Minibinder design against a CBF/NF-Y/archaeal histone domain

The binder covered a largely helical surface of the target, a transcription factor CBF/NF-Y/archaeal histone domain-containing protein. This surface combined a hydrophobic patch with several charged side chains and included the target's C-terminus. All structures and outcomes described here were computed, by predicting each complex and evaluating its interface, and none was measured.

Target sequence: MDLPLASAEKILKKSNMRISNDAVKEFAILLEEITADIASEATAIAKSEHRKTVNVSDILEARRKIE

Starting binder, 94 residues: MSREERAEEILRDMRRFKRNMRRMSMDEVIREIEELIRALLSLPSVSQSEYRSIIRLFAGFLLIAESMGASDEEIGKLAGLMAEALAELRKKIS

In silico complex, binder last:
């Protein structure tokens, strides 16, 4: 299963709009970018604190930096 | 004004909007995003790096809107507007 596409479809179904297949694909790319950026930043935060475990606090801080 | 200067102006406006979003109503947020999309679509082309910046800014807008308590319908509307905008902008990557 392609999780970014399935997630994109679920979110876009909340819209009262007809969404093209190309638009679904581009939105899935956006979701993948967010996920990758958060994961990468959270890992960097853990490494900067000399940890090999990513904690919830690292995810929340990463999300805030990306916002 | 050159394409590059216009694109940078729009990106700067998007970053400023991002900083101010939490002080706005959701109706104001939706209207501003519609205006930003209109400006982006007025560009004759976008670079790959500009396209990537737009994706990241749109992602930030969705995260902030969710944190502001946007309804499922409001999130769906924003997501739909962004998805269609990205599909059109992708055709203009140069």
């Amino acid at each position: 299963m392609d999780l970014p596409l399935a997630s994109a479809e679920k979110i876009l179904k909340k819209s009262n709009m007809r969404i093209s297949n190309d638009a679904v694909k581009e939105f899935a790319i956006l979701l993948e970018e967010i996920t990758a950026d958060i994961a990468s930043e959270a890992t960097a935060i853990a490494k900067s604190e000399h940890r090999k475990t990513v904690n919830v606090s690292d995810i929340l801080e990463a999300r805030r930096k990306i916002e | 004004m050159s394409r590059e200067e216009r694109a940078e102006e729009i990106l700067r406006d998007m970053r400023r909007f991002k900083r101010n979003m939490r002080r706005m109503s959701m109706d104001e947020v939706i209207r501003e995003i519609e205006e930003l999309i209109r400006a982006l679509l007025s560009l004759p082309s976008v670079s790959q790096s500009e396209y990537r910046s737009i994706i990241r800014l749109f992602a930030g807008f969705l995260l902030i809107a969710e944190s502001m308590g946007a309804s499922d319908e409001e999130i769906g509307k924003l997501a739909g507007l962004m998805a269609e905008a990205l599909a059109e902008l992708r055709k203009k990557i140069s």

The hydrophobic patch comprised the target's L12, A23, F27, L30 and I34, with acidic E26, E33 and D37 alongside. Helices 3 and 4 of the binder lay over this region, while helix 1 reached the target's terminal I66 and E67. Each mutant was made from the baseline, meaning the best design up to that point, and compared with it. Mutations always refer to the binder.

Mutant 1. With A83G in place, the binder was predicted to bind the target worse. A83, in helix 4, had rested against the target's L12, A23 and F27, and the mutant could not be placed reliably. Glycine removes the methyl group and favors helices less than alanine, so lost packing or a looser helix may have been responsible.

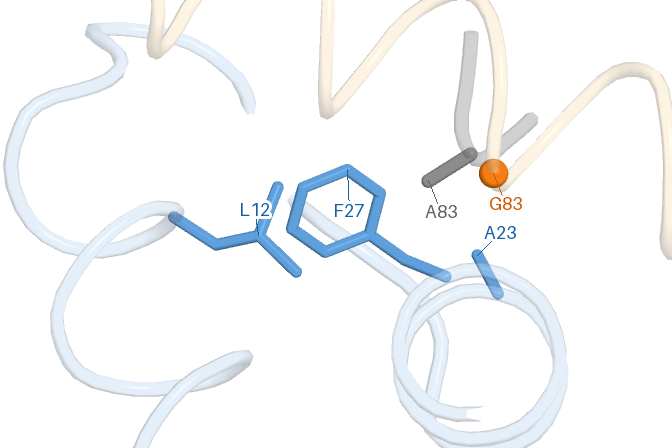
A83G beside the target's L12, A23 and F27, with the old side chain in gray, the new one in orange and target residues in blue. Here and below, any dashes link polar atoms that lie close in one sampled model; some don't hold up in repeat predictions, and the text doesn't count them.

Mutant 2. K18R was scored, and the predicted verdict was neutral. In helix 1, K18 had hydrogen-bonded to the backbone of the target's I66 and leaned on E67. Arginine only grazed E67, and the binder's L63 also lost contact with that residue. Keeping a positive charge near the acidic terminus may have mattered more than the exact contacts. K18 stayed.

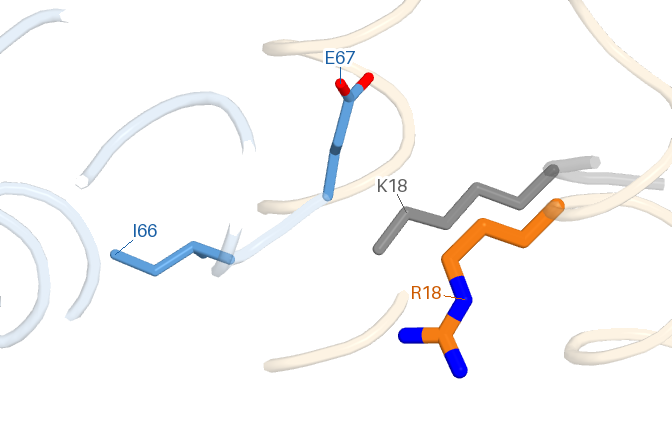
K18R with the target's I66 and E67.

Mutant 3. The binder bearing R56A underperformed the baseline in prediction. R56, in helix 3, had formed salt bridges with the target's E33 and D37. No dependable complex emerged for the mutant, but alanine has neither the reach nor the charge to pair with these acids, which probably explains the loss.

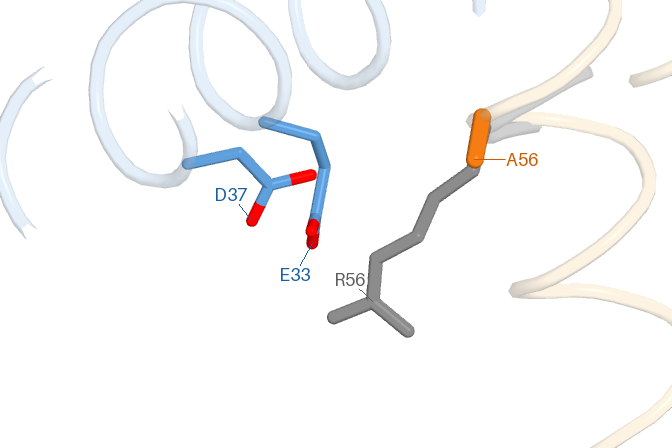
R56A with the target's E33 and D37.

Mutant 4. With A59L in place, the modelled binder held the target less well. A59 had pointed from helix 3 onto the target's L30 and I34, and with leucine the binding arrangement became uncertain. Although leucine suits hydrophobic neighbors chemically, there was probably too little room for it.

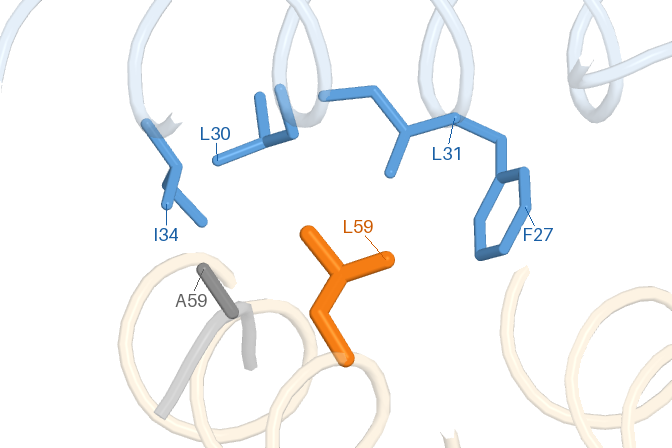
A59L among the target's F27, L30, L31 and I34.

Mutant 5. For A87Y, the computed verdict was a loss. A87, in helix 4, had nestled against the target's D22 and A23. The tyrosine mutant gave no trustworthy complex, suggesting that an aromatic ring could not fit where the two helices approached closely.

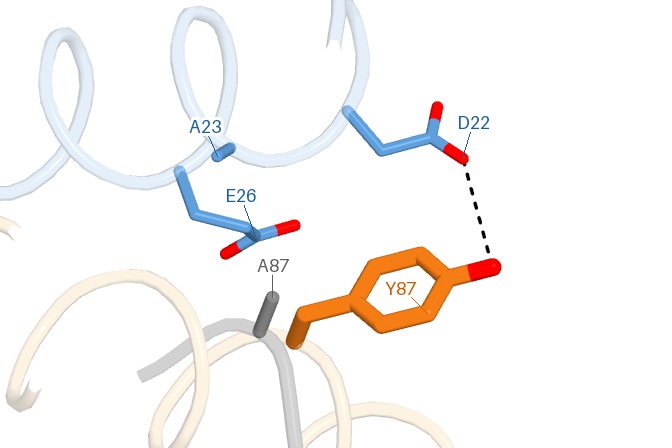
A87Y near the target's D22, A23 and E26.

Mutant 6. The binder bearing R56K was predicted to perform like the baseline. Lysine kept the salt bridge to the target's D37 and gave up the one to E33. Taken with R56A, this suggested that a long, positive side chain was useful here, but that it did not need to bridge both acids. R56 was retained.

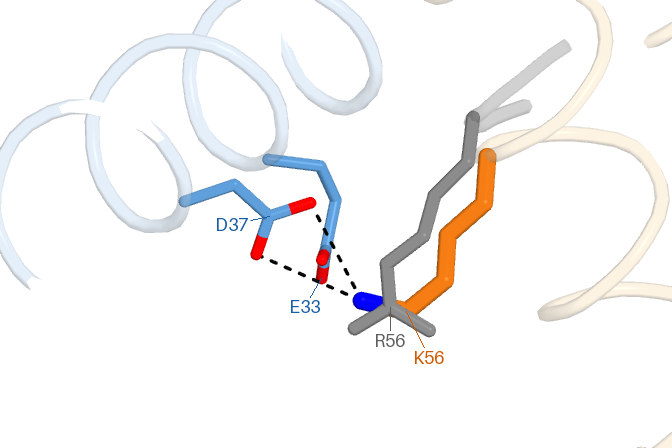
R56K with the target's E33 and D37.

Mutant 7. With R90S in place, the binder was expected to bind about as well as before. R90, in helix 4, had lain against the target's E26 and formed a salt bridge with it, whereas serine hardly reached it. That ion pair apparently contributed little, as can happen when water competes for the charges. The baseline kept R90.

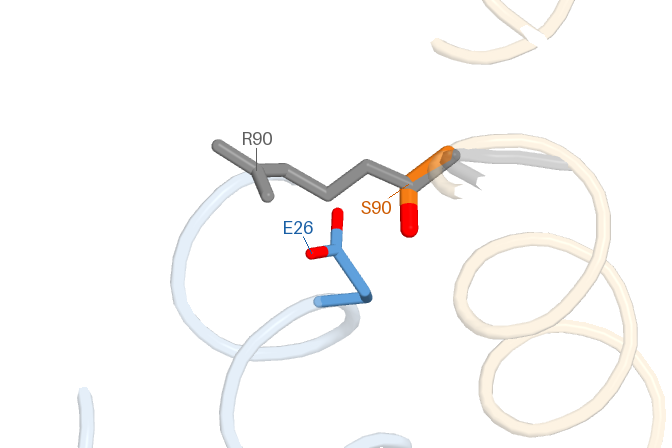
R90S beside the target's E26.

Mutant 8. A87K was scored as a predicted loss. It replaced the compact contact between alanine and the target's D22 and A23, and left the binder without a well-defined position. Lysine might in principle have paired with D22 or E26, but its bulk probably outweighed any attraction.

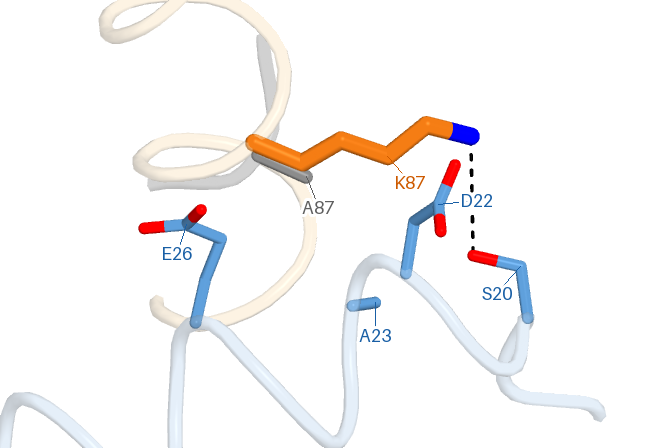
A87K near the target's S20, D22, A23 and E26.

Mutant 9. The binder bearing F58W fell below the baseline in the calculations. F58, in helix 3, had touched the target's L30. The tryptophan mutant could not be docked with confidence. Its larger ring system may have crowded the interface or disturbed the binder's own helix packing.

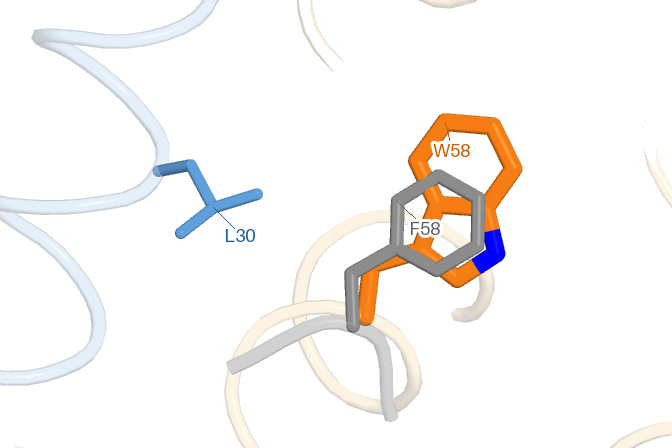
F58W beside the target's L30.

Mutant 10. With Y51H in place, the binder was predicted to bind the target better. Y51, in helix 3, had hydrogen-bonded to the target's E26, which the shorter histidine only brushed. Elsewhere, the binder's L63 gained a backbone hydrogen bond to the target's R63. The local contacts did not explain the improvement, though the binder may have settled differently. Y51H became the baseline.

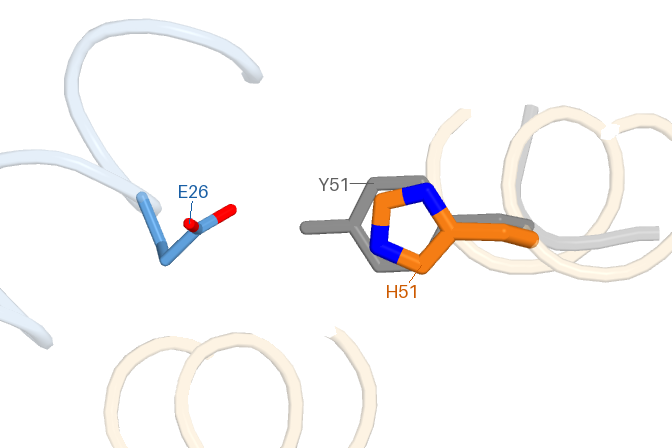
Y51H beside the target's E26.

Mutant 11. For A79G, the computed verdict was neutral. A79, in helix 4, had sat against the target's F27, while glycine made only faint contact with L12 and F27. The binder's F58 and L62 picked up contacts with the target's L30 as A59 and L86 lost theirs, and the binder's L63 exchanged packing against the target's R63 for I66. This redistribution may have offset the missing methyl group. A79 stayed.

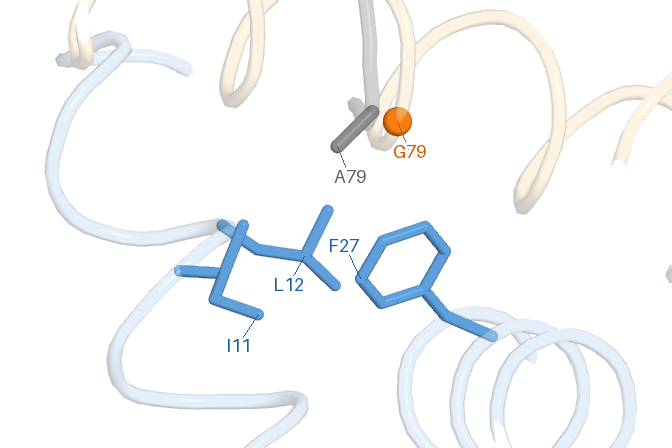
A79G near the target's I11, L12 and F27.

Mutant 12. The binder bearing E84F was predicted to underperform the baseline by a wide margin. E84, in helix 4, had hydrogen-bonded to the backbone of S20, in a target loop, and rested on the target's A23. No reliable complex was obtained. Phenylalanine cannot supply that hydrogen bond, and its ring may also have crowded the loop.

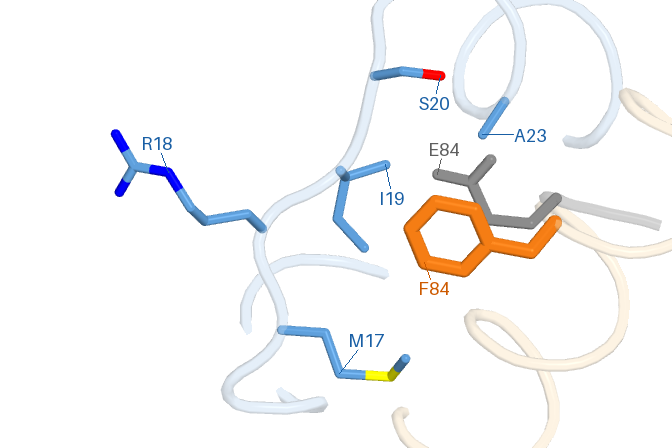
E84F with the target's M17, R18, I19, S20 and A23.

Mutant 13. With A87I in place, modelled binding was worse. Isoleucine kept alanine's contacts with the target's D22 and A23 and added E26. The binder's K18 gained a hydrogen bond to the target's I66 backbone, and its F58 met the target's L30. However, the binder's A83 left the target's F27, its E84 lost the bond to the S20 backbone, and its L63 lost the backbone bond to R63. The branched side chain seemed to wedge helix 4 away from the target.

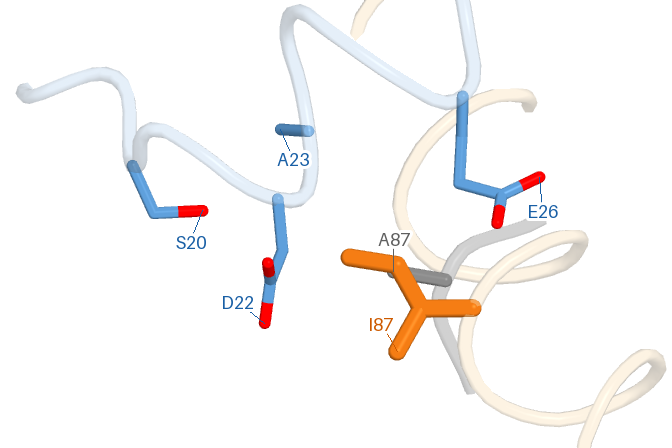
A87I near the target's S20, D22, A23 and E26.

Mutant 14. A87N was scored, and the predicted verdict was a large loss. With asparagine facing the target's D22 and A23 in place of alanine, the complex was poorly defined. Aromatic, charged, aliphatic and polar replacements had now all fared worse, pointing to size as the shared problem. Asparagine's weak helix preference may have added to the cost.

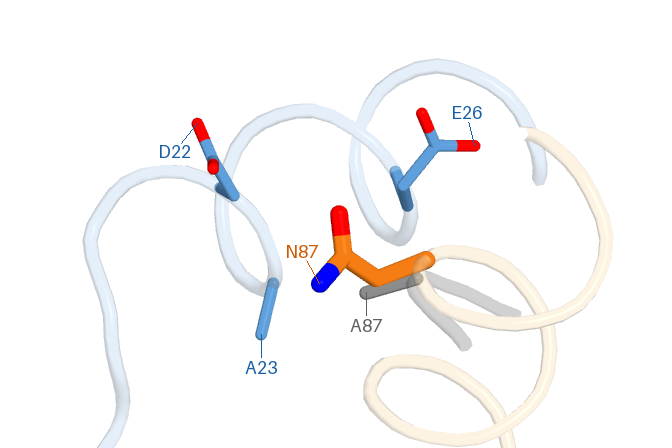
A87N near the target's D22, A23 and E26.

Mutant 15. The binder bearing K18E trailed far behind the baseline in prediction. In this baseline, K18 lay against the target's E67, and reversing its charge left no convincing binding arrangement. Repulsion from the acidic terminus was the likely cause, consistent with the earlier tolerance of arginine.

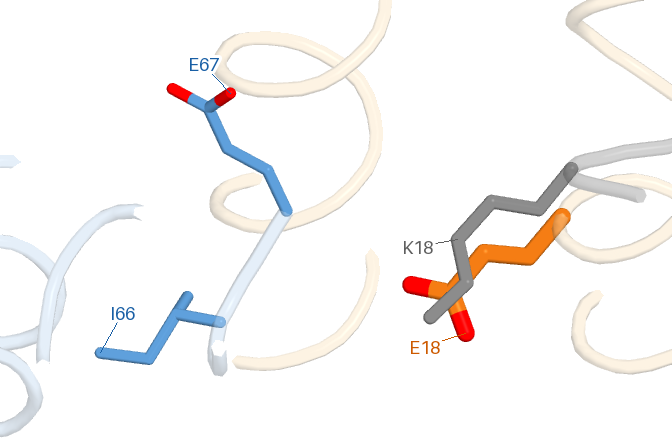
K18E with the target's I66 and E67.

Mutant 16. With A59G in place, the binder was expected to bind the target better. Alanine had pressed against the target's L30 and I34, whereas glycine scarcely met either. No new contact accounted for the gain. Together with A59L, the result suggested a spot so tight that even a methyl group hindered the seating of helix 3. A59G was carried forward, giving a baseline of Y51H+A59G.

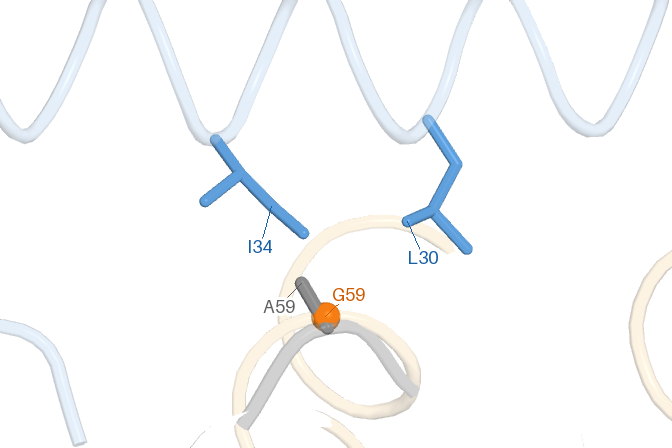
A59G facing the target's L30 and I34.

Mutant 17. For G59V, the computed verdict was a large loss. Valine restored packing against the target's L30 and I34, and the binder's E84 gained a hydrogen bond to the target's S20. However, the binder's L63 came away from the target's I34, and its A87 from A23. Valine, which branches close to the backbone, probably propped the surfaces apart, making local contacts at its neighbors' expense.

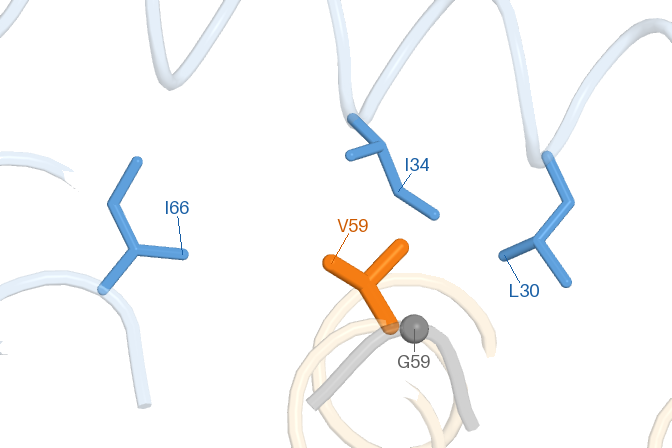
G59V with the target's L30, I34 and I66.

Mutant 18. The binder bearing I55R was predicted to outperform the baseline. I55, in helix 3, had contacted the target's L30 and E33. Arginine kept both contacts, extended to I29 and formed a salt bridge with E33, while the binder's E84 gained a hydrogen bond to the target's S20. Arginine likely suited this boundary because its hydrocarbon stem could cover hydrophobic residues while its charged tip met the acid. I55R was kept.

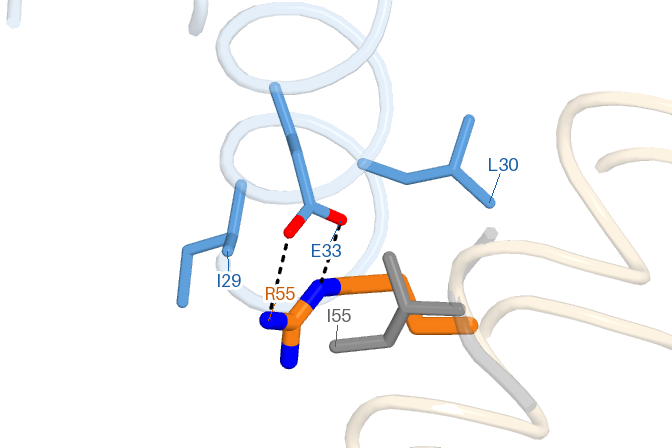
I55R with the target's I29, L30 and E33.

The best design overall was Y51H+I55R+A59G, which had a confidently modelled interface and was predicted to bind far better than the starting binder.

Final sequence: MSREERAEEILRDMRRFKRNMRRMSMDEVIREIEELIRALLSLPSVSQSEHRSIRRLFGGFLLIAESMGASDEEIGKLAGLMAEALAELRKKIS

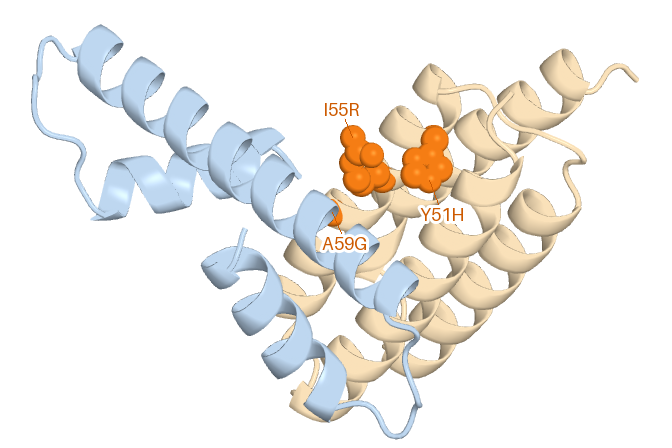
The final complex, with the target in pale blue, the binder in pale orange and side chains that differ from the start as orange spheres.

The predictions favored a close fit over the target's hydrophobic patch, built around small binder residues. Glycine did best at position 59, opposite the target's L30 and I34. Alanine did best at 87, opposite D22 and A23, and was preferred to glycine at 83, although either served at 79. The binder's L62 and L63 supplied larger hydrophobic contacts to the target's F27 and I34, but were never varied.

Around the patch, the predictions favored side chains that complemented the target's acids and loop backbone: arginine at binder position 55 for E33, arginine or lysine at 56, and lysine or arginine at 18 near E67. R56 appeared to matter when tested in the starting design, though in the final model R52 and R55 made the salt bridges at this edge, both to E33. Glutamate at 84 provided hydrogen bonds to the target's S20. The binder's R22, E66 and D72 paired with the target's E67, R63 and K14 respectively, but their importance went untested. Bonds to the target's E26 seemed less essential, since position 90 tolerated serine and position 51 did better with histidine than tyrosine.

The predictions argued against added bulk at binder positions 58, 59 and 87, phenylalanine at 84, alanine at 56, and a negative charge at 18.